A surface that places exposed hydrocarbon beside a cluster of positive charges asks two things of a binder: it must shield the nonpolar side chains from water while leaving the charged ones solvated or paired. This site on a bacterial DUF3368 domain-containing protein is such a surface, with leucines, isoleucines and a tryptophan next to a helix rich in arginine and lysine.

Target sequence: MKEPAVTDSSCLIVLERVDQLELLPALFHPLLASPTVRDEFSSQPEWLQVQAPSNTALVNVLRLIMGEGEAEAIALAIERQYLLILDDRKARTWAKRLGIRLIGTAGILVRAKRAGLLGAVRPILEDMEVAGFRMSPQLKQEVLRLAGE

Starting minibinder, 64 residues: QESPEEIFDRLIKLFIEAINYFLKNGSSKETQKKLLELAKALAKFMKKNEDVFEKAAEEDENQV

Modelled complex:
Amino acid sequence: MKEPAVTDSSCLIVLERVDQLELLPALFHPLLASPTVRDEFSSQPEWLQVQAPSNTALVNVLRLIMGEGEAEAIALAIERQYLLILDDRKARTWAKRLGIRLIGTAGILVRAKRAGLLGAVRPILEDMEVAGFRMSPQLKQEVLRLAGE
Amino acid sequence: QESPEEIFDRLIKLFIEAINYFLKNGSSKETQKKLLELAKALAKFMKKNEDVFEKAAEEDENQV
């Protein structure tokens, strides 16, 4: 049984760039994106459910301190009590303090390896770096450690 | 004699408490207005003190 989640645009974009977008429907169901995140991604895979958060008052508050896509994703994760896929470091700070369960795109690679969907995480991490995904050396080391690499 | 870091920590805690109150107790217009005003004040503080928020965000960025 796959875990439900809400995604941000960064995860969709980077996984598509490295030809690993298919990991998302293999790990998560349903996978929700806000209309703002959908528009930033431009592709519309059938497995991606587009849903606006209903608590527009909360979104209006959050977008004063973060981007619109992040605000919508956080509000949606709160409403659904779903795992939130989020990479933006500032938005992650807020989501963590709001008690939202988080995973980053690099963490998804670890989960995918543990589920038998990947043989190795390191080459994909390196492709992500080449594609412009920024990751601290400490995050990279922790991801590789968790992956047994 | 609170440092900017201590002021920011108190503002974050206050903001999180206000959001949780809003989520638990409904969305009256008075509550929405007060939460919006607090968010504006916090946004202003963060702009004046970008280094404080960047440091906090840096400490969180190493999590999977």

All structures and binding outcomes here are computed predictions, not laboratory measurements. The binder's first two helices cover the target's nonpolar patch around V61, I65, W94 and L98, while helix 3 and the tail run past target R89, K90, R92 and K96. Each design is made from, and compared with, the best so far, called the parent sequence.

L23F/E58M is predicted to impair binding severely. In the parent, binder L23 rests against target I78, while E58 only grazes target R89. The variant cannot be placed reliably on the target. Phenylalanine may be too bulky beside I78, but the two edits cannot be separated.

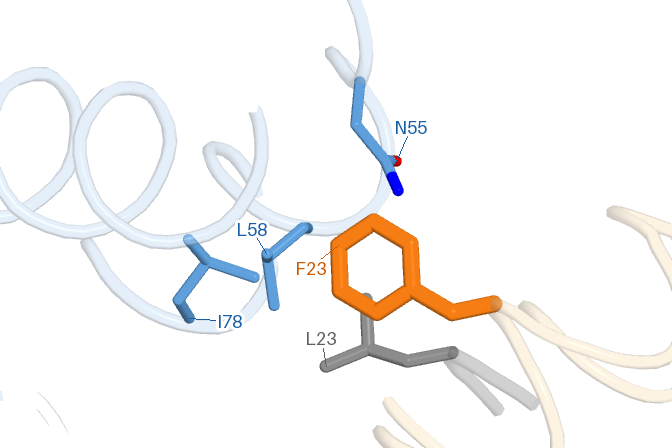
L23F, with the old side chain gray, the new one orange, and target N55, L58 and I78 blue. In every panel, a dashed line is a polar contact in that particular model; the text follows the consensus of the predictions, so the two can differ.

With F15L/I16R/E54F/E61D in place, predicted binding is far weaker than for the parent sequence. Binder F15 and I16 normally cover target W94 and its nonpolar neighbors, and both glutamates pair with target R89. No dependable complex emerges. Putting a charge into the patch and removing an acid from the basic edge are both plausible causes.

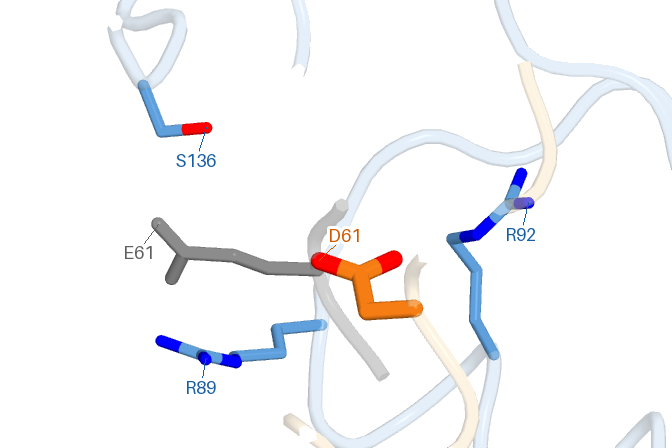
E61D beside target R89, R92 and S136.

Checked in silico, L23N looks like a major downgrade. The binder leucine that meets target I78 becomes a polar amide, and the binding mode becomes uncertain. This single edit suggests that position 23 needs a nonpolar side chain.

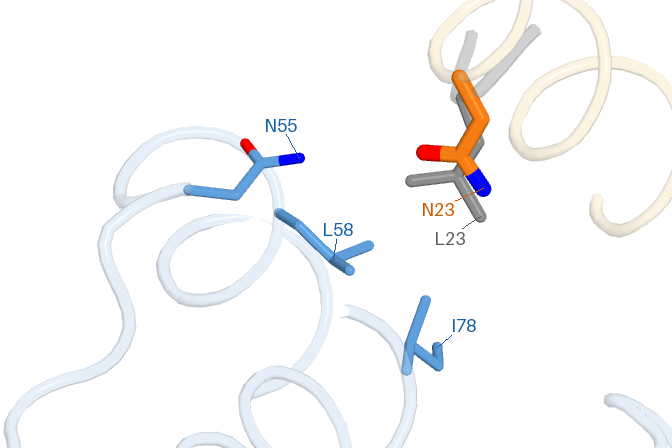
L23N, overlaid on the parent's pose, near target N55, L58 and I78.

Carrying E61R/Q63L, the binder is expected to attach about as firmly as before, so the parent stays. Binder R61 still lies against target R89 and S136, although a like-charge pairing replaces the salt bridge, which thus appears dispensable. Binder L63 keeps the hydrogen bond to target R92, which uses the backbone.

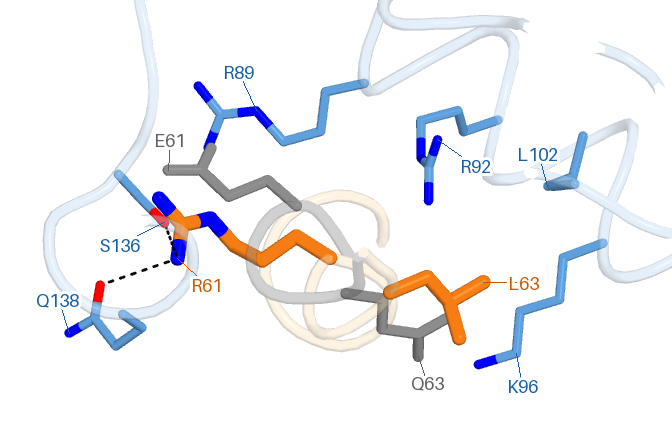
E61R/Q63L among target R89, R92, K96 and S136.

L35Q greatly impairs modelled binding. Binder L35, in helix 2, sits on target V61, and with glutamine there is no trustworthy placement. As at position 23, an amide seems a poor substitute for leucine against hydrocarbon.

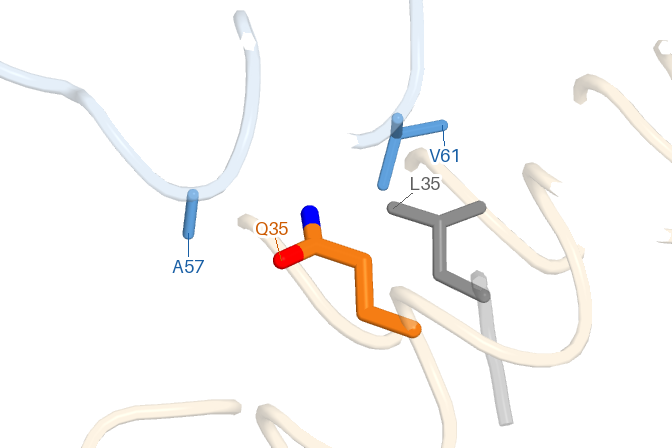
L35Q, overlaid on the parent's pose, near target A57 and V61.

With D60Q/V64S in place, computed binding is weaker. Binder Q60 stays against target T93 and K96 but cannot keep the salt bridge to K96. At the tail, serine gives up valine's contacts with target G107, E142 and L146, and binder N62 and Q63 lose hydrogen bonds. Either the missing charge or the loosened tail could be responsible.

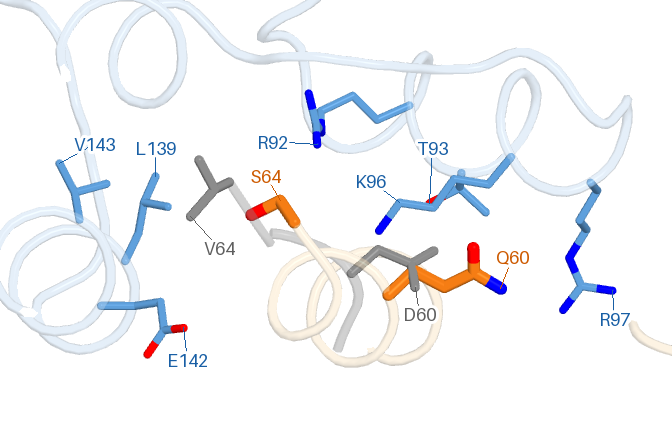
D60Q/V64S with target R92, T93, K96 and E142.

In silico, E54D looks like a wash and is not retained. The shorter acid in helix 3 loses a backbone hydrogen bond to target R89 but keeps salt bridges to R89 and K90. Charge appears to matter more here than reach.

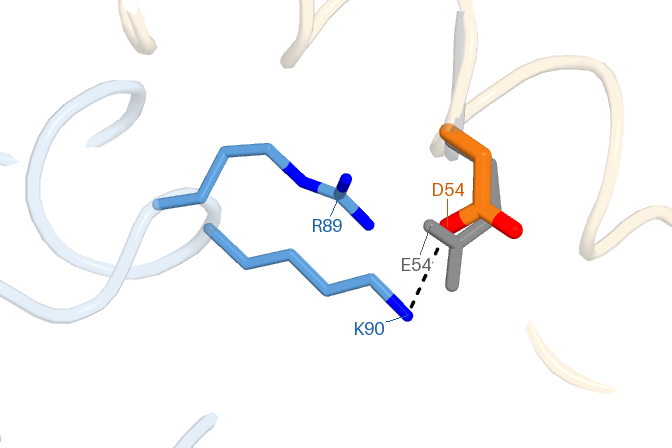
E54D facing target R89 and K90.

Carrying F22Y/A56F, the binder is predicted to attach more firmly. Binder Y22 trades contacts with target A57 and L58 for a hydrogen bond to target N55, a natural partner for a hydroxyl. In helix 3, where alanine scarcely reaches target T93, F56 lies against T93 and R97. Either edit may supply the gain, and both enter the parent sequence.

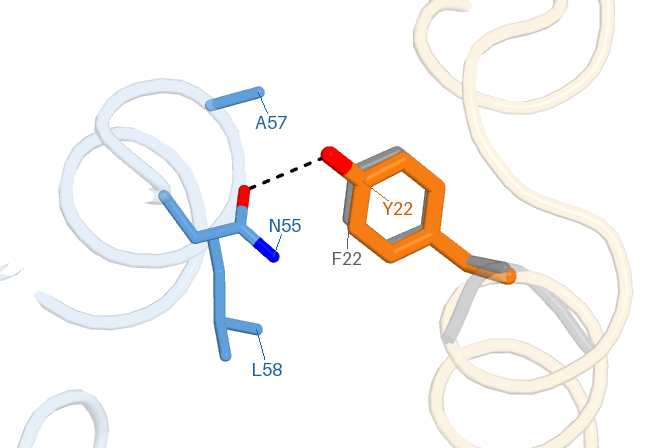
F22Y beside target N55, A57 and L58.

D9E/I16M/D60E/E61D improves predicted binding. Flexible binder M16 reaches target W94 as well as R97 and L98. The longer E60 gives up a hydrogen bond to target T93 but pairs with both R92 and K96, while binder D61 gains a salt bridge to target R89 and a backbone hydrogen bond to S136. Position 9 makes no lasting contact before or after. Fuller packing and better charge pairing may both contribute, and all four edits are carried forward.

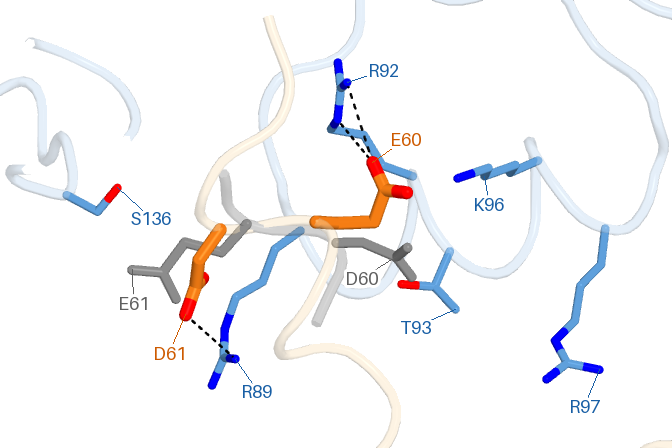
D60E/E61D among target R89, R92, K96 and S136.

With Y22W/L23V/N62T/Q63R in place, modelled binding is far weaker than for the parent sequence. Binder W22 contacts target A57, L58 and V61 but loses the hydrogen bond to N55, while V23 still meets target I78. Binder T62 loses the bond to target S136, and R63 brings positive charge near target K96. The added packing apparently cannot offset the other changes.

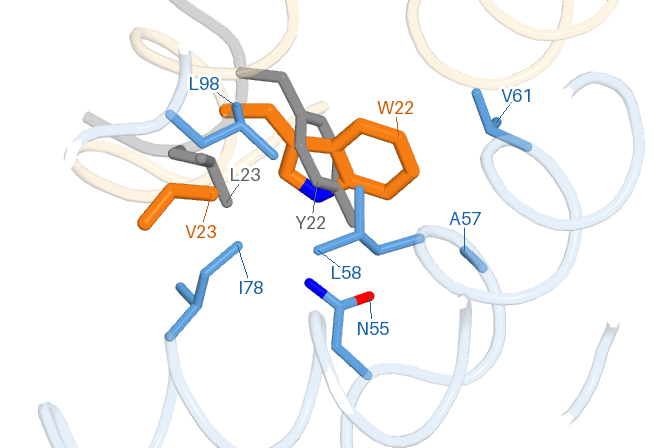
Y22W/L23V near target N55, L58, V61 and I78.

Evaluated computationally, Q32N/L42F/M46Q/A57G looks like a steep downgrade. Binder F42 lies against target I65 and W94, but N32 and Q46 nearly lose hold of target A57 and I65, respectively. Binder G57 gives up alanine's contacts with target R89 and K90. Thinner packing is a likely cause, and glycine may also destabilize helix 3.

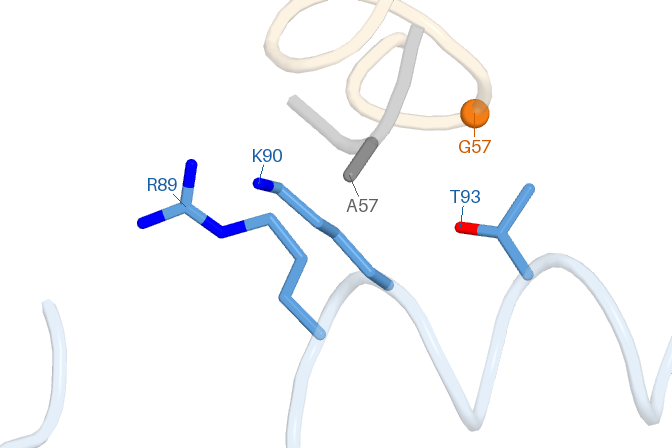
Binder A57G near target R89, K90 and T93.

Carrying F53E/Q63I, the binder is expected to attach with similar firmness, and the parent stays. Binder E53 preserves the contact with target K90 and adds a salt bridge. Position 63 remains marginal, and binder V64 loses its backbone hydrogen bond to target R92. Gain and loss may cancel.

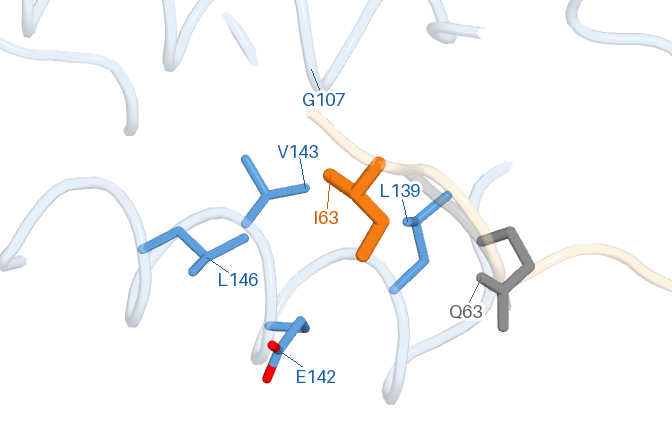
Q63I, with the parent overlaid on the new pose, near target L139, E142 and V143.

F53Y is predicted to improve binding and joins the parent sequence. The binder's ring stays against target K90 and gains a hydrogen bond to target W94. Since only a hydroxyl is added, that bond is the likely explanation.

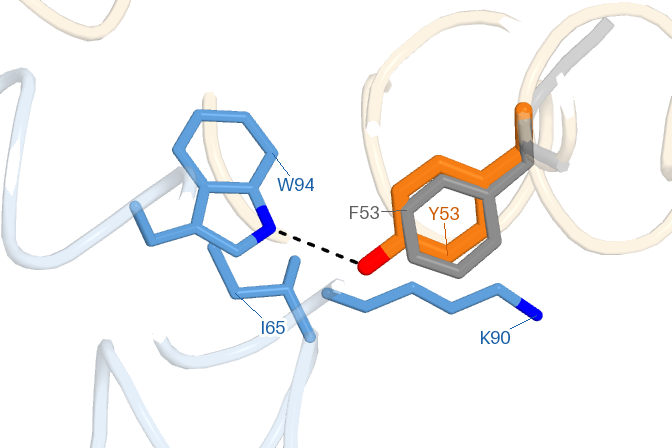
F53Y with target I65, K90 and W94.

With F15W/E54K in place, computed binding is weaker. Binder W15 keeps phenylalanine's contacts and adds target L62, but binder M16 loses target W94. Binder K54 forfeits the salt bridges to target R89 and K90, although E9 gains one to target R97. Charge reversal is the obvious suspect, but the larger ring may share the blame.

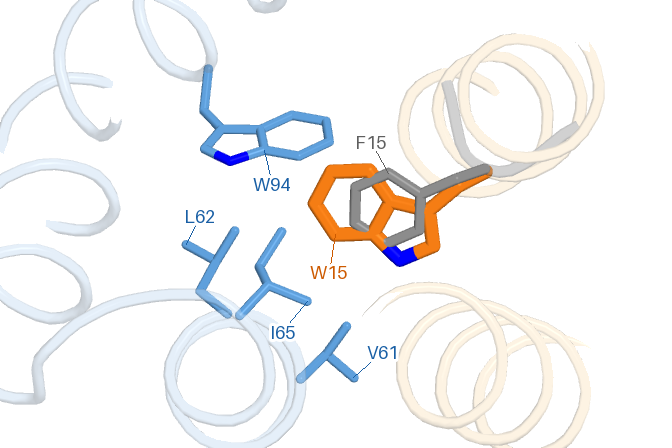
F15W against target V61, L62, I65 and W94.

Checked in silico, Q63G looks neutral and is set aside. Both residues only brush the target from the tail. Nearby pairings shift, with binder D61 switching from target R89 to R92 and binder E60 losing its salt bridge to target K96, suggesting some freedom in this charged network.

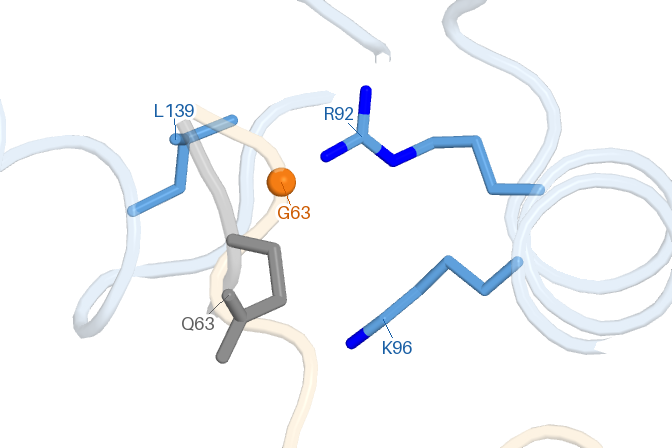
Q63G near target R92, K96 and L139.

Carrying N20K/Q32L, the binder is predicted to hold about as firmly as the parent, so neither edit is kept. Binder L32 meets target A57 just as glutamine does, and K20 adds a hydrogen bond to the backbone of target R97. Losses elsewhere, including binder F56's contact with target W94, may offset it.

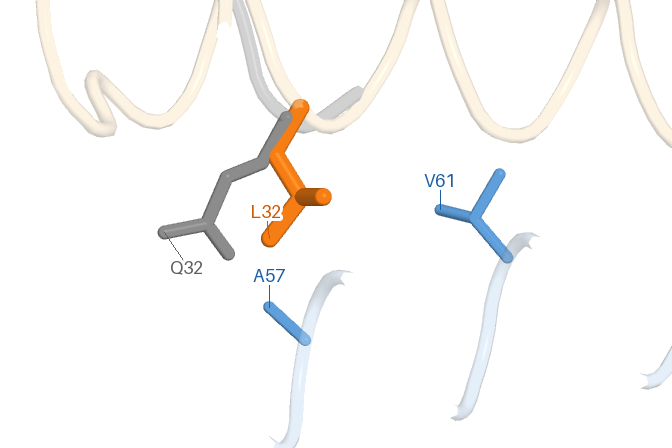
Q32L beside target A57 and V61.

The best design overall carries D9E/I16M/F22Y/F53Y/A56F/D60E/E61D and is predicted to bind far better than the start.

Final sequence: QESPEEIFERLIKLFMEAINYYLKNGSSKETQKKLLELAKALAKFMKKNEDVYEKFAEEEDNQV

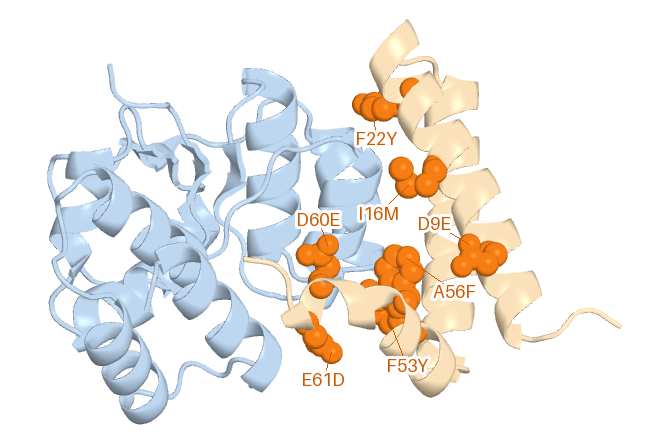
The final complex, with the target pale blue, the binder pale orange, and side chains that differ from the start as orange spheres.

The predictions favor a continuous nonpolar face over the target's patch, built from binder I12, F15, M16, I19, L23, L35, L42 and M46, with the clearest evidence for the leucines at 23 and 35. At its rim they favor aromatic rings: binder Y53 bonding to target W94 and, tested only together, Y22 bonding to target N55 and F56 lying on target T93 and R97.

Along the basic helix, the favored design has acids at binder positions 54, 60 and 61, though 54 accepts either acid and 61 appears tolerant even of arginine. It keeps alanine at 57, a hydrogen-bonding asparagine at 62 and a nonpolar valine at 64, while 63 accepts several uncharged residues. The predictions argue most directly against polar amides at 23 and 35. From combined edits, they also caution against positive charge at 16, 54 or 63, glycine at 57, and polar replacements at 46 or 64.